# Designing a minibinder for the hairpin and flanking helices of p53 and DNA damage-regulated protein 1

This site on p53 and DNA damage-regulated protein 1, from Eucestoda, posed a mixed chemical problem. A two-stranded hairpin exposed aromatic side chains and backbone hydrogen-bonding groups, while the neighbouring helices set hydrophobic patches among charges. A binder had to cover the greasy surface without leaving buried polar groups unpaired.

Structures and binding outcomes alike were a computer model's predictions about the interface, not measurements.

Target sequence: MDSVRLAKLFRDLEELEAAAEKVVSSQEKCKLYEMNRRKSQEALNRLNDNNAPNVVWACLSHQFFKVPKDALKTALKSDMNTLSTEVSSLRNDIKRDLEDLRKLEGKDPLKGFNLKPLTRDEVSAVTGIY

Starting binder: DPFFVDAGRLIIIMADDPDMTPEEAREEVVEYLDGEEAEDYRTARLTEPEALAAISDLLAEARR

Predicted structure:
């Protein structure tokens, strides 16, 4: 295997790994945003309870705010809408990135080795085991 | 007794006491939380109620 083909193999493997990491990163963000949306909905449900006071304390980012209940409900609804939009965008990104990953997997960096057993020398060059 | 809603990025205190002070709200959160989390809230900034626009911005920052 010449050095040009070996260099291309390593670049293709790096590209494949980067594509996979992109998918995983987006999936993790999606889970976080979905969790935050669920917690904001739970808070909104509690603020909608008939016995909820008209003024509440909200503590976030280590700051305390005394706010009208209805104003906090408005902020939570806006937050939930933004999170829903971001989740939809992330899901579209994930779909696209998975398609890109499958294309890179179809170009399997080891495809040029014809799936036949590699010689000892070829294995050593690819794996770094000498 | 105060009623707490933990929304992760946000803790809501629903107290029947309309005269609860910012200092009392801080003490309730500190008592509600345990350990090292409570320590961060003992130094929390106490702010005026009209900072409603800041809540939306802070929720956006905490989303990430």
């Amino acid at each position: 295997m010449d050095s040009v083909r070996l260099a291309k193999l390593f670049r293709d493997l790096e590209e494949l790994e980067a594509a996979a990491e992109k998918v995983v990163s987006s999936q993790e963000k999606c889970k976080l945003y979905e969790m935050n949306r669920r917690k904001s909905q739970e808070a909104l449900n509690r603020l909608n309870d008939n016995n909820a006071p008209n003024v509440v304390w909200a503590c976030l980012s280590h700051q305390f705010f005394k706010v009208p209940k209805d104003a906090l409900k408005t902020a939570l609804k806006s937050d939930m809408n933004t999170l829903s939009t971001e989740v939809s965008s992330l899901r579209n990104d994930i779909k696209r990135d998975l398609e890109d990953l499958r294309k890179l997997e179809g170009k399997d960096p080891l495809k040029g080795f014809n799936l036949k057993p590699l010689t000892r020398d070829e294995v050593s060059a690819v794996t770094g085991i000498y | 007794d105060p009623f707490f809603v933990d929304a992760g990025r946000l803790i809501i205190i629903m107290a029947d006491d309309p005269d609860m002070t910012p200092e009392e709200a801080r003490e309730e959160v500190v008592e509600y939380l345990d350990g090292e989390e409570a320590e961060d809230y003992r130094t929390a900034r106490l702010t005026e109620p009209e900072a409603l626009a800041a809540i939306s911005d802070l929720l956006a920052e905490a989303r990430r």

Each round made swaps in the template, meaning the best design so far. Target residues are labelled as such, and all others belong to the binder.

## The second strand and its surroundings

Round 1 tried A7N+I11M+A54K+L59T, and predicted affinity decreased. In the template, I11 made a backbone hydrogen bond with target C59, and L59 lay against target L60, A75 and D79. A smaller, polar threonine may have covered that patch poorly, but the variant could not be placed reliably enough to tell.

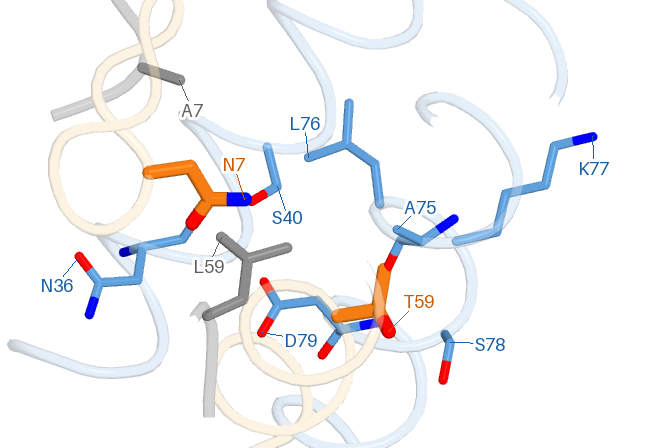
L59T and A7N laid onto the earlier pose near target N36, S40, A75 and D79, with old side chains gray, new ones orange and target residues blue. Dashes in these pictures mark polar contacts in a single prediction; only those that persist from model to model count as bonds in the text.

In round 2, I12S+M20Y+L46A+L52S came out behind in the prediction. I12 had nestled among target L47, V56 and L72, while M20, L46 and L52 met target W57, F64 and A71, respectively. The new binding geometry was uncertain, though removing so much hydrophobic surface was a plausible cause.

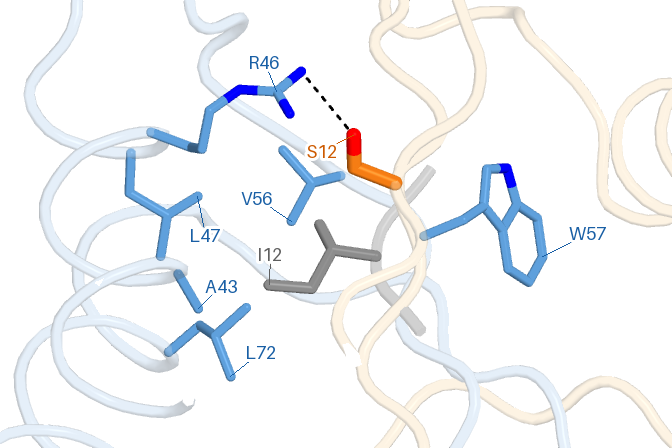
I12S beside target L47, V56 and L72.

Round 3's A44L+P49F was expected to reduce affinity. A44 had sat against target H62 and F64, and P49 against target K66. Larger side chains might have crowded the hairpin, but no dependable structure emerged to support that idea.

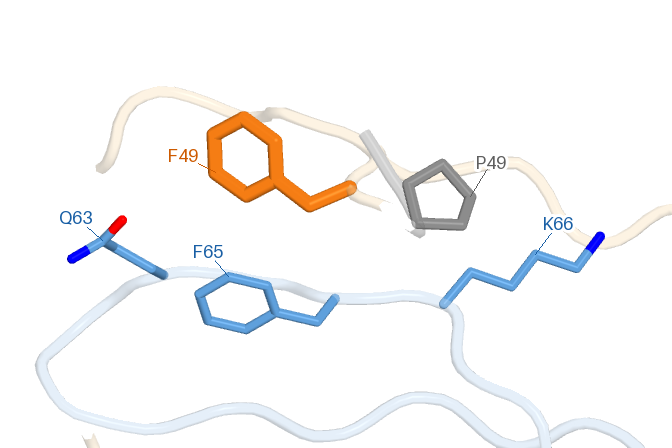
P49F laid onto the earlier pose, near target Q63, F65 and K66.

With F3P+E48D in round 4, predicted affinity stayed about level, and the template was kept. Proline gave up the contact of F3 with target R46, neither acid at position 48 engaged the target steadily, and D1 came near the like-charged target D49. The ring at position 3 therefore seemed dispensable.

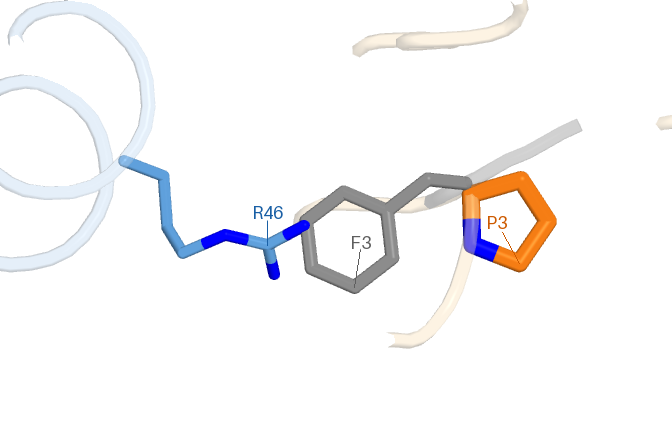
F3P next to target R46.

Round 5 combined V5W+I11M+A25L+E48L and fell behind in the prediction. V5 had rested against target A43 and R46, and A25 against target W57 and F64. Both spots may have lacked room for more bulk, although the variant's placement was too uncertain to assign blame.

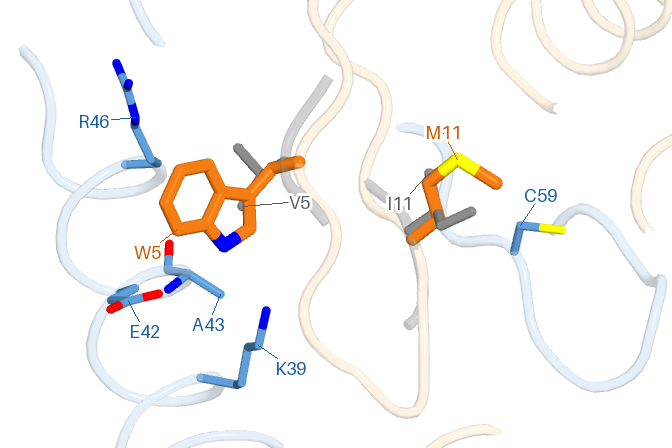
V5W and I11M with target A43, R46 and C59.

## The hairpin edge and the third strand

Round 6 introduced A38I+R45E, and predicted affinity increased sharply, making this the new template. Where alanine had made no steady contact, I38 reached target H62 and F64. R45 had only grazed the hairpin, whereas E45 lay against target K66, whose positive charge plausibly suited an acid.

The backbone of E39 also gained a hydrogen bond to target H62, and R42 paired with that residue backbone to backbone. L46 left target F64 for target F65, K66 and V67. Together the swaps apparently seated the third strand better along the hairpin, though neither was tested alone.

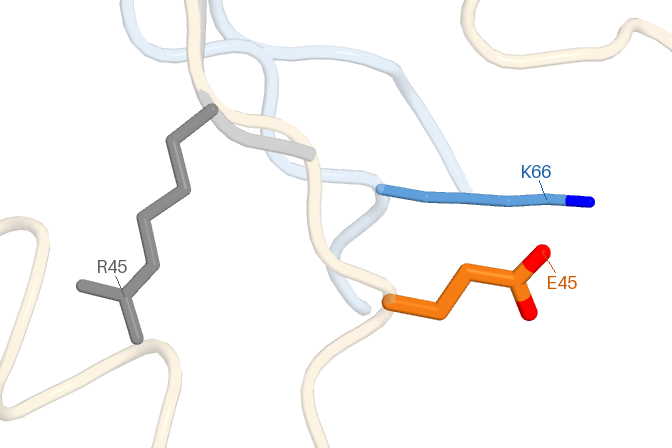
R45E beside target K66, with the old binder laid onto the new pose.

A7M+L46A, in round 7, came out far behind in the prediction. M7 gained contact with target K39, S40 and L76, but R9 lost its hydrogen bond to target S40. A46 surrendered leucine's packing with target F65 and V67 and its backbone bond to target K66. These losses apparently outweighed the added methionine surface.

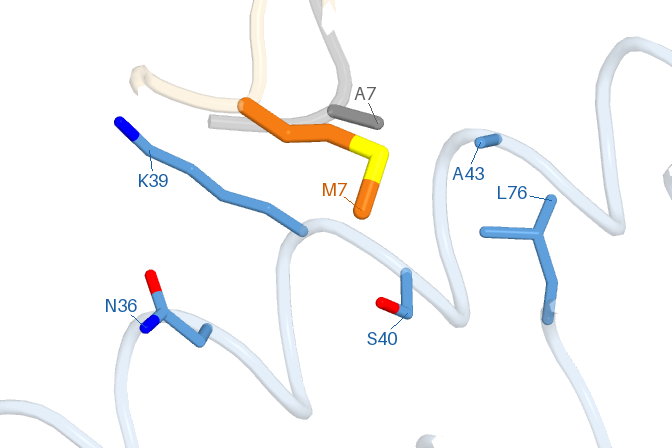
A7M among target K39, S40 and L76.

Round 8 tested V29L+E45L+E48R+A51G, and predicted affinity dropped. L29 kept valine's partners, target C59 and F64, but positions 45, 48 and 51 let go of target K66, A71 and V67, respectively. I38 also lost its hold on target H62 and F64, suggesting a wider loosening along the hairpin.

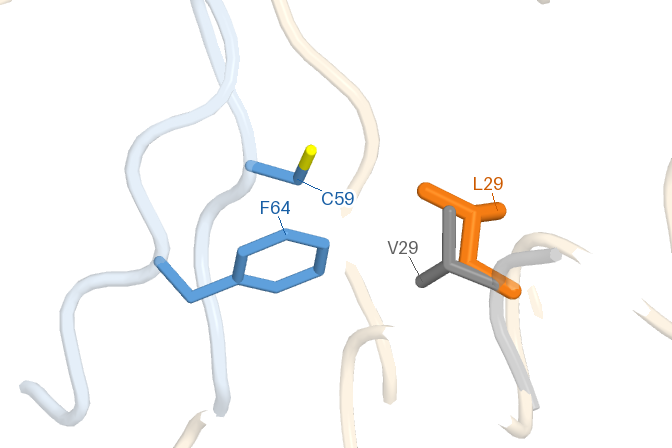
V29L with target C59 and F64.

## The helical face and the hydrophobic core

For round 9, D6R+R9H+I12F+R63E brought a large decrease in predicted affinity. Salt bridges disappeared between D6 and target K39, and between both arginines and target D79, which now faced the negative E63. F12 still found hydrophobic partners in target A43, L47, L72 and L76, so disrupted charge pairing seemed the likelier cause.

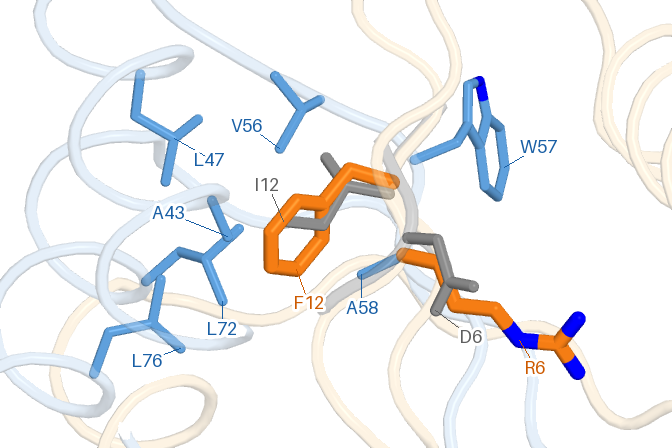
I12F and D6R, with target A43, L47, L72 and L76 drawn.

Round 10's V5H+I38D+S56D+R63H was expected to reduce affinity greatly. It put an acid where I38 had covered target H62 and F64, and a short, mostly neutral histidine where R63 had paired with target D79. Either could have been costly, but the modelled complex was too uncertain to read.

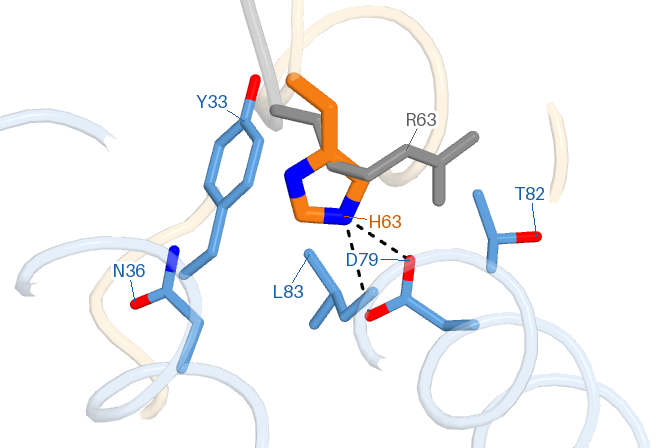
R63H near target Y33, D79, T82 and L83.

In round 11, I12L+T43K+L52N+I55V finished far behind in the prediction. The conservative L12 and V55 retained their hydrophobic partners. K43, however, lost target F64, and N52 withdrew from target T74 and A75. Backbone bonds from E39 and R42 to target H62 also went, leaving the polar swaps as the stronger suspects.

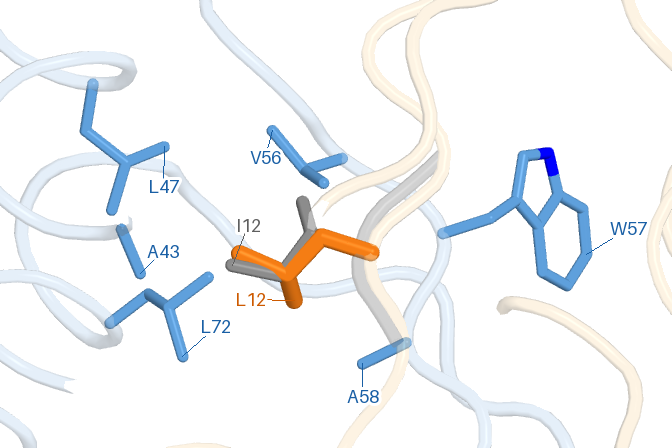
I12L among target L47, V56, A58 and L72.

## The aromatic patch and the interface rim

Round 12 made I13A+L46I+A54R+L58A, and predicted affinity fell steeply. A13 kept its backbone bond to target W57 but lost the side-chain contact, and A58 retained only target L60. I46 still touched target F65 but lost target V67 and the backbone bond to target K66. A new hydrogen bond from R54 to target Q63 apparently could not compensate.

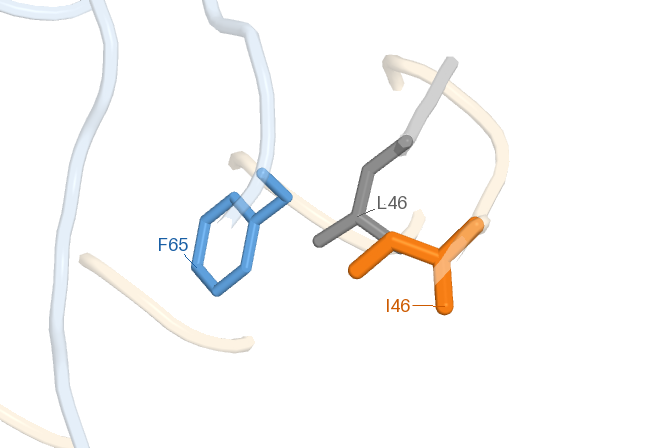
L46I against target F65, with the old binder laid onto the new pose.

I13V+I38E+E45R+R63M came out behind in the prediction in round 13. V13 preserved the contacts with target W57, but E38 and R45 found no steady partners. M63 lay along target Y33, T82, L83 and E86 without replacing the salt bridge to target D79. Lost hairpin contact and lost charge pairing may both have contributed.

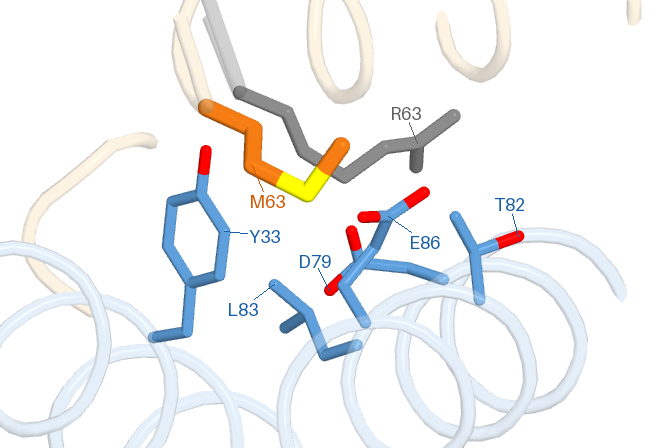
R63M with target Y33, D79, T82, L83 and E86.

Round 14 paired R26W+E48I, and predicted affinity decreased substantially. W26 still met target F64, and I48 kept target A71 while adding target P68, so the direct contacts did not explain the result. Elsewhere, M20 lost its packing with target W57, and E39 and Y41 lost contacts with target H62, hinting at an indirect effect.

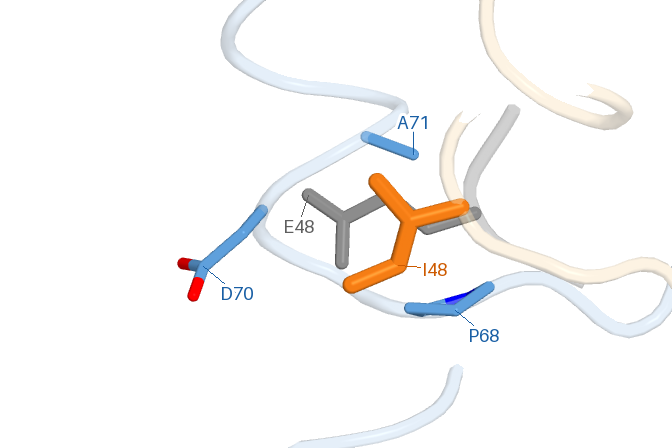
E48I near target P68, D70 and A71.

Round 15's I11F+I13V+T43S+A51G was expected to enhance affinity, and it became the template. F11 and V13 kept their backbone bonds to target C59 and W57, and S43 stayed against target F64. Packing diminished between position 13 and target W57, and between position 51 and target V67.

The gains lay elsewhere: M14 reached target V56, A25 met target F64, and the M20 backbone bonded to target W57. Smaller side chains may have let the binder settle differently. No single swap earned the credit, particularly as I13V and A51G had also appeared in losing combinations.

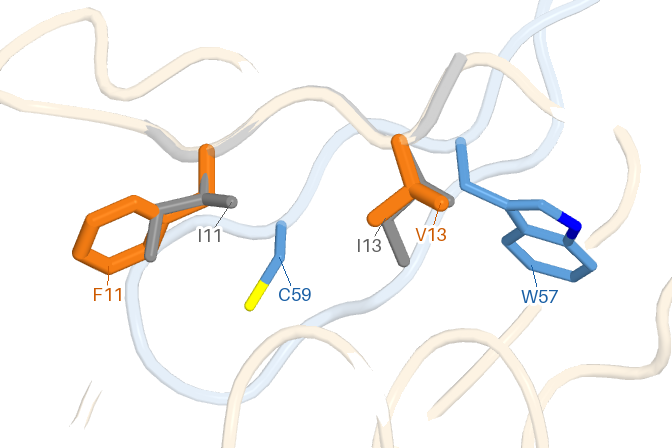
I11F and I13V alongside target W57 and C59.

With L46V+R63Y in round 16, predicted affinity declined. V46 preserved leucine's contacts with target F65, K66 and V67. Y63 only brushed target Y33 and N36, giving up the salt bridge to target D79 and the packing with target T82 and L83. That made tyrosine the likelier cause, although E39 also lost its bond to target H62.

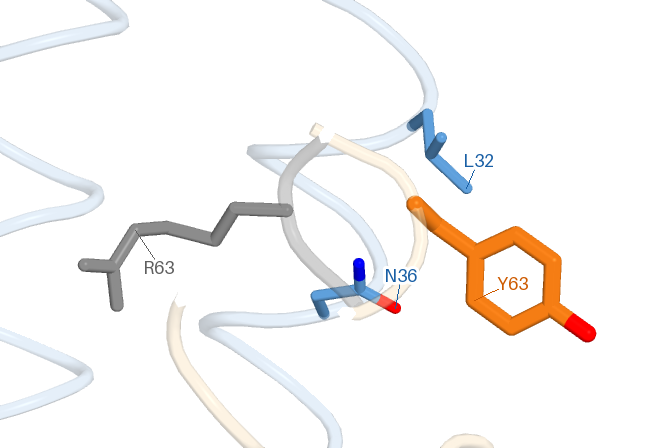
R63Y near target L32 and N36, with the old binder laid onto the new pose.

## The whole interface

The best design came from round 15 and carried I11F+I13V+A38I+T43S+R45E+A51G. It came out far ahead of the start in the prediction, with a confidently modelled interface.

Final binder: DPFFVDAGRLFIVMADDPDMTPEEAREEVVEYLDGEEIEDYRSAELTEPEGLAAISDLLAEARR

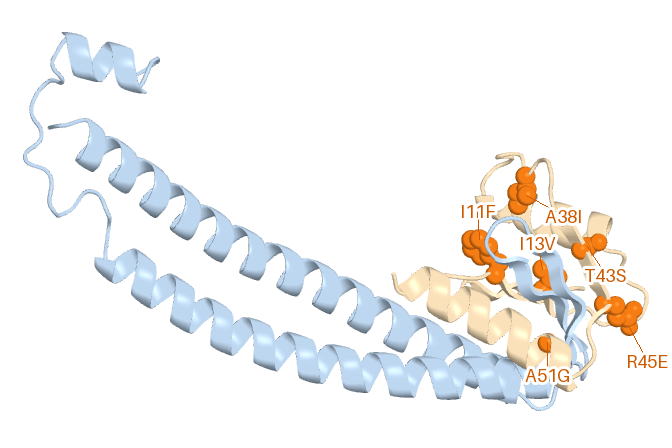
The final complex, with the target pale blue, the binder pale orange and side chains that differ from the start as orange spheres.

The predictions favored a binder that paired its backbone with both edges of the hairpin: positions 11 and 13 with target C59 and W57, and positions 42, 44 and 46 with target H62, F64 and K66. Around that frame, they favored a hydrophobic side chain at 38 over target H62 and F64, together with an acid at 45 beside target K66. Aliphatic side chains at 12, 46, 52, 55, 58 and 59 covered the core, while arginines at 9 and 63 paired with target D79.

Because swaps always came in groups, the preferences at single positions remained inferences. The predictions disfavored combinations that cut core leucines to alanine, made hydrophobic anchors polar, put an acid at 38 or replaced R63. Many losing variants also shed contacts with target H62 away from the swapped residues, so the favored designs were those that kept the loop and third strand seated along the hairpin.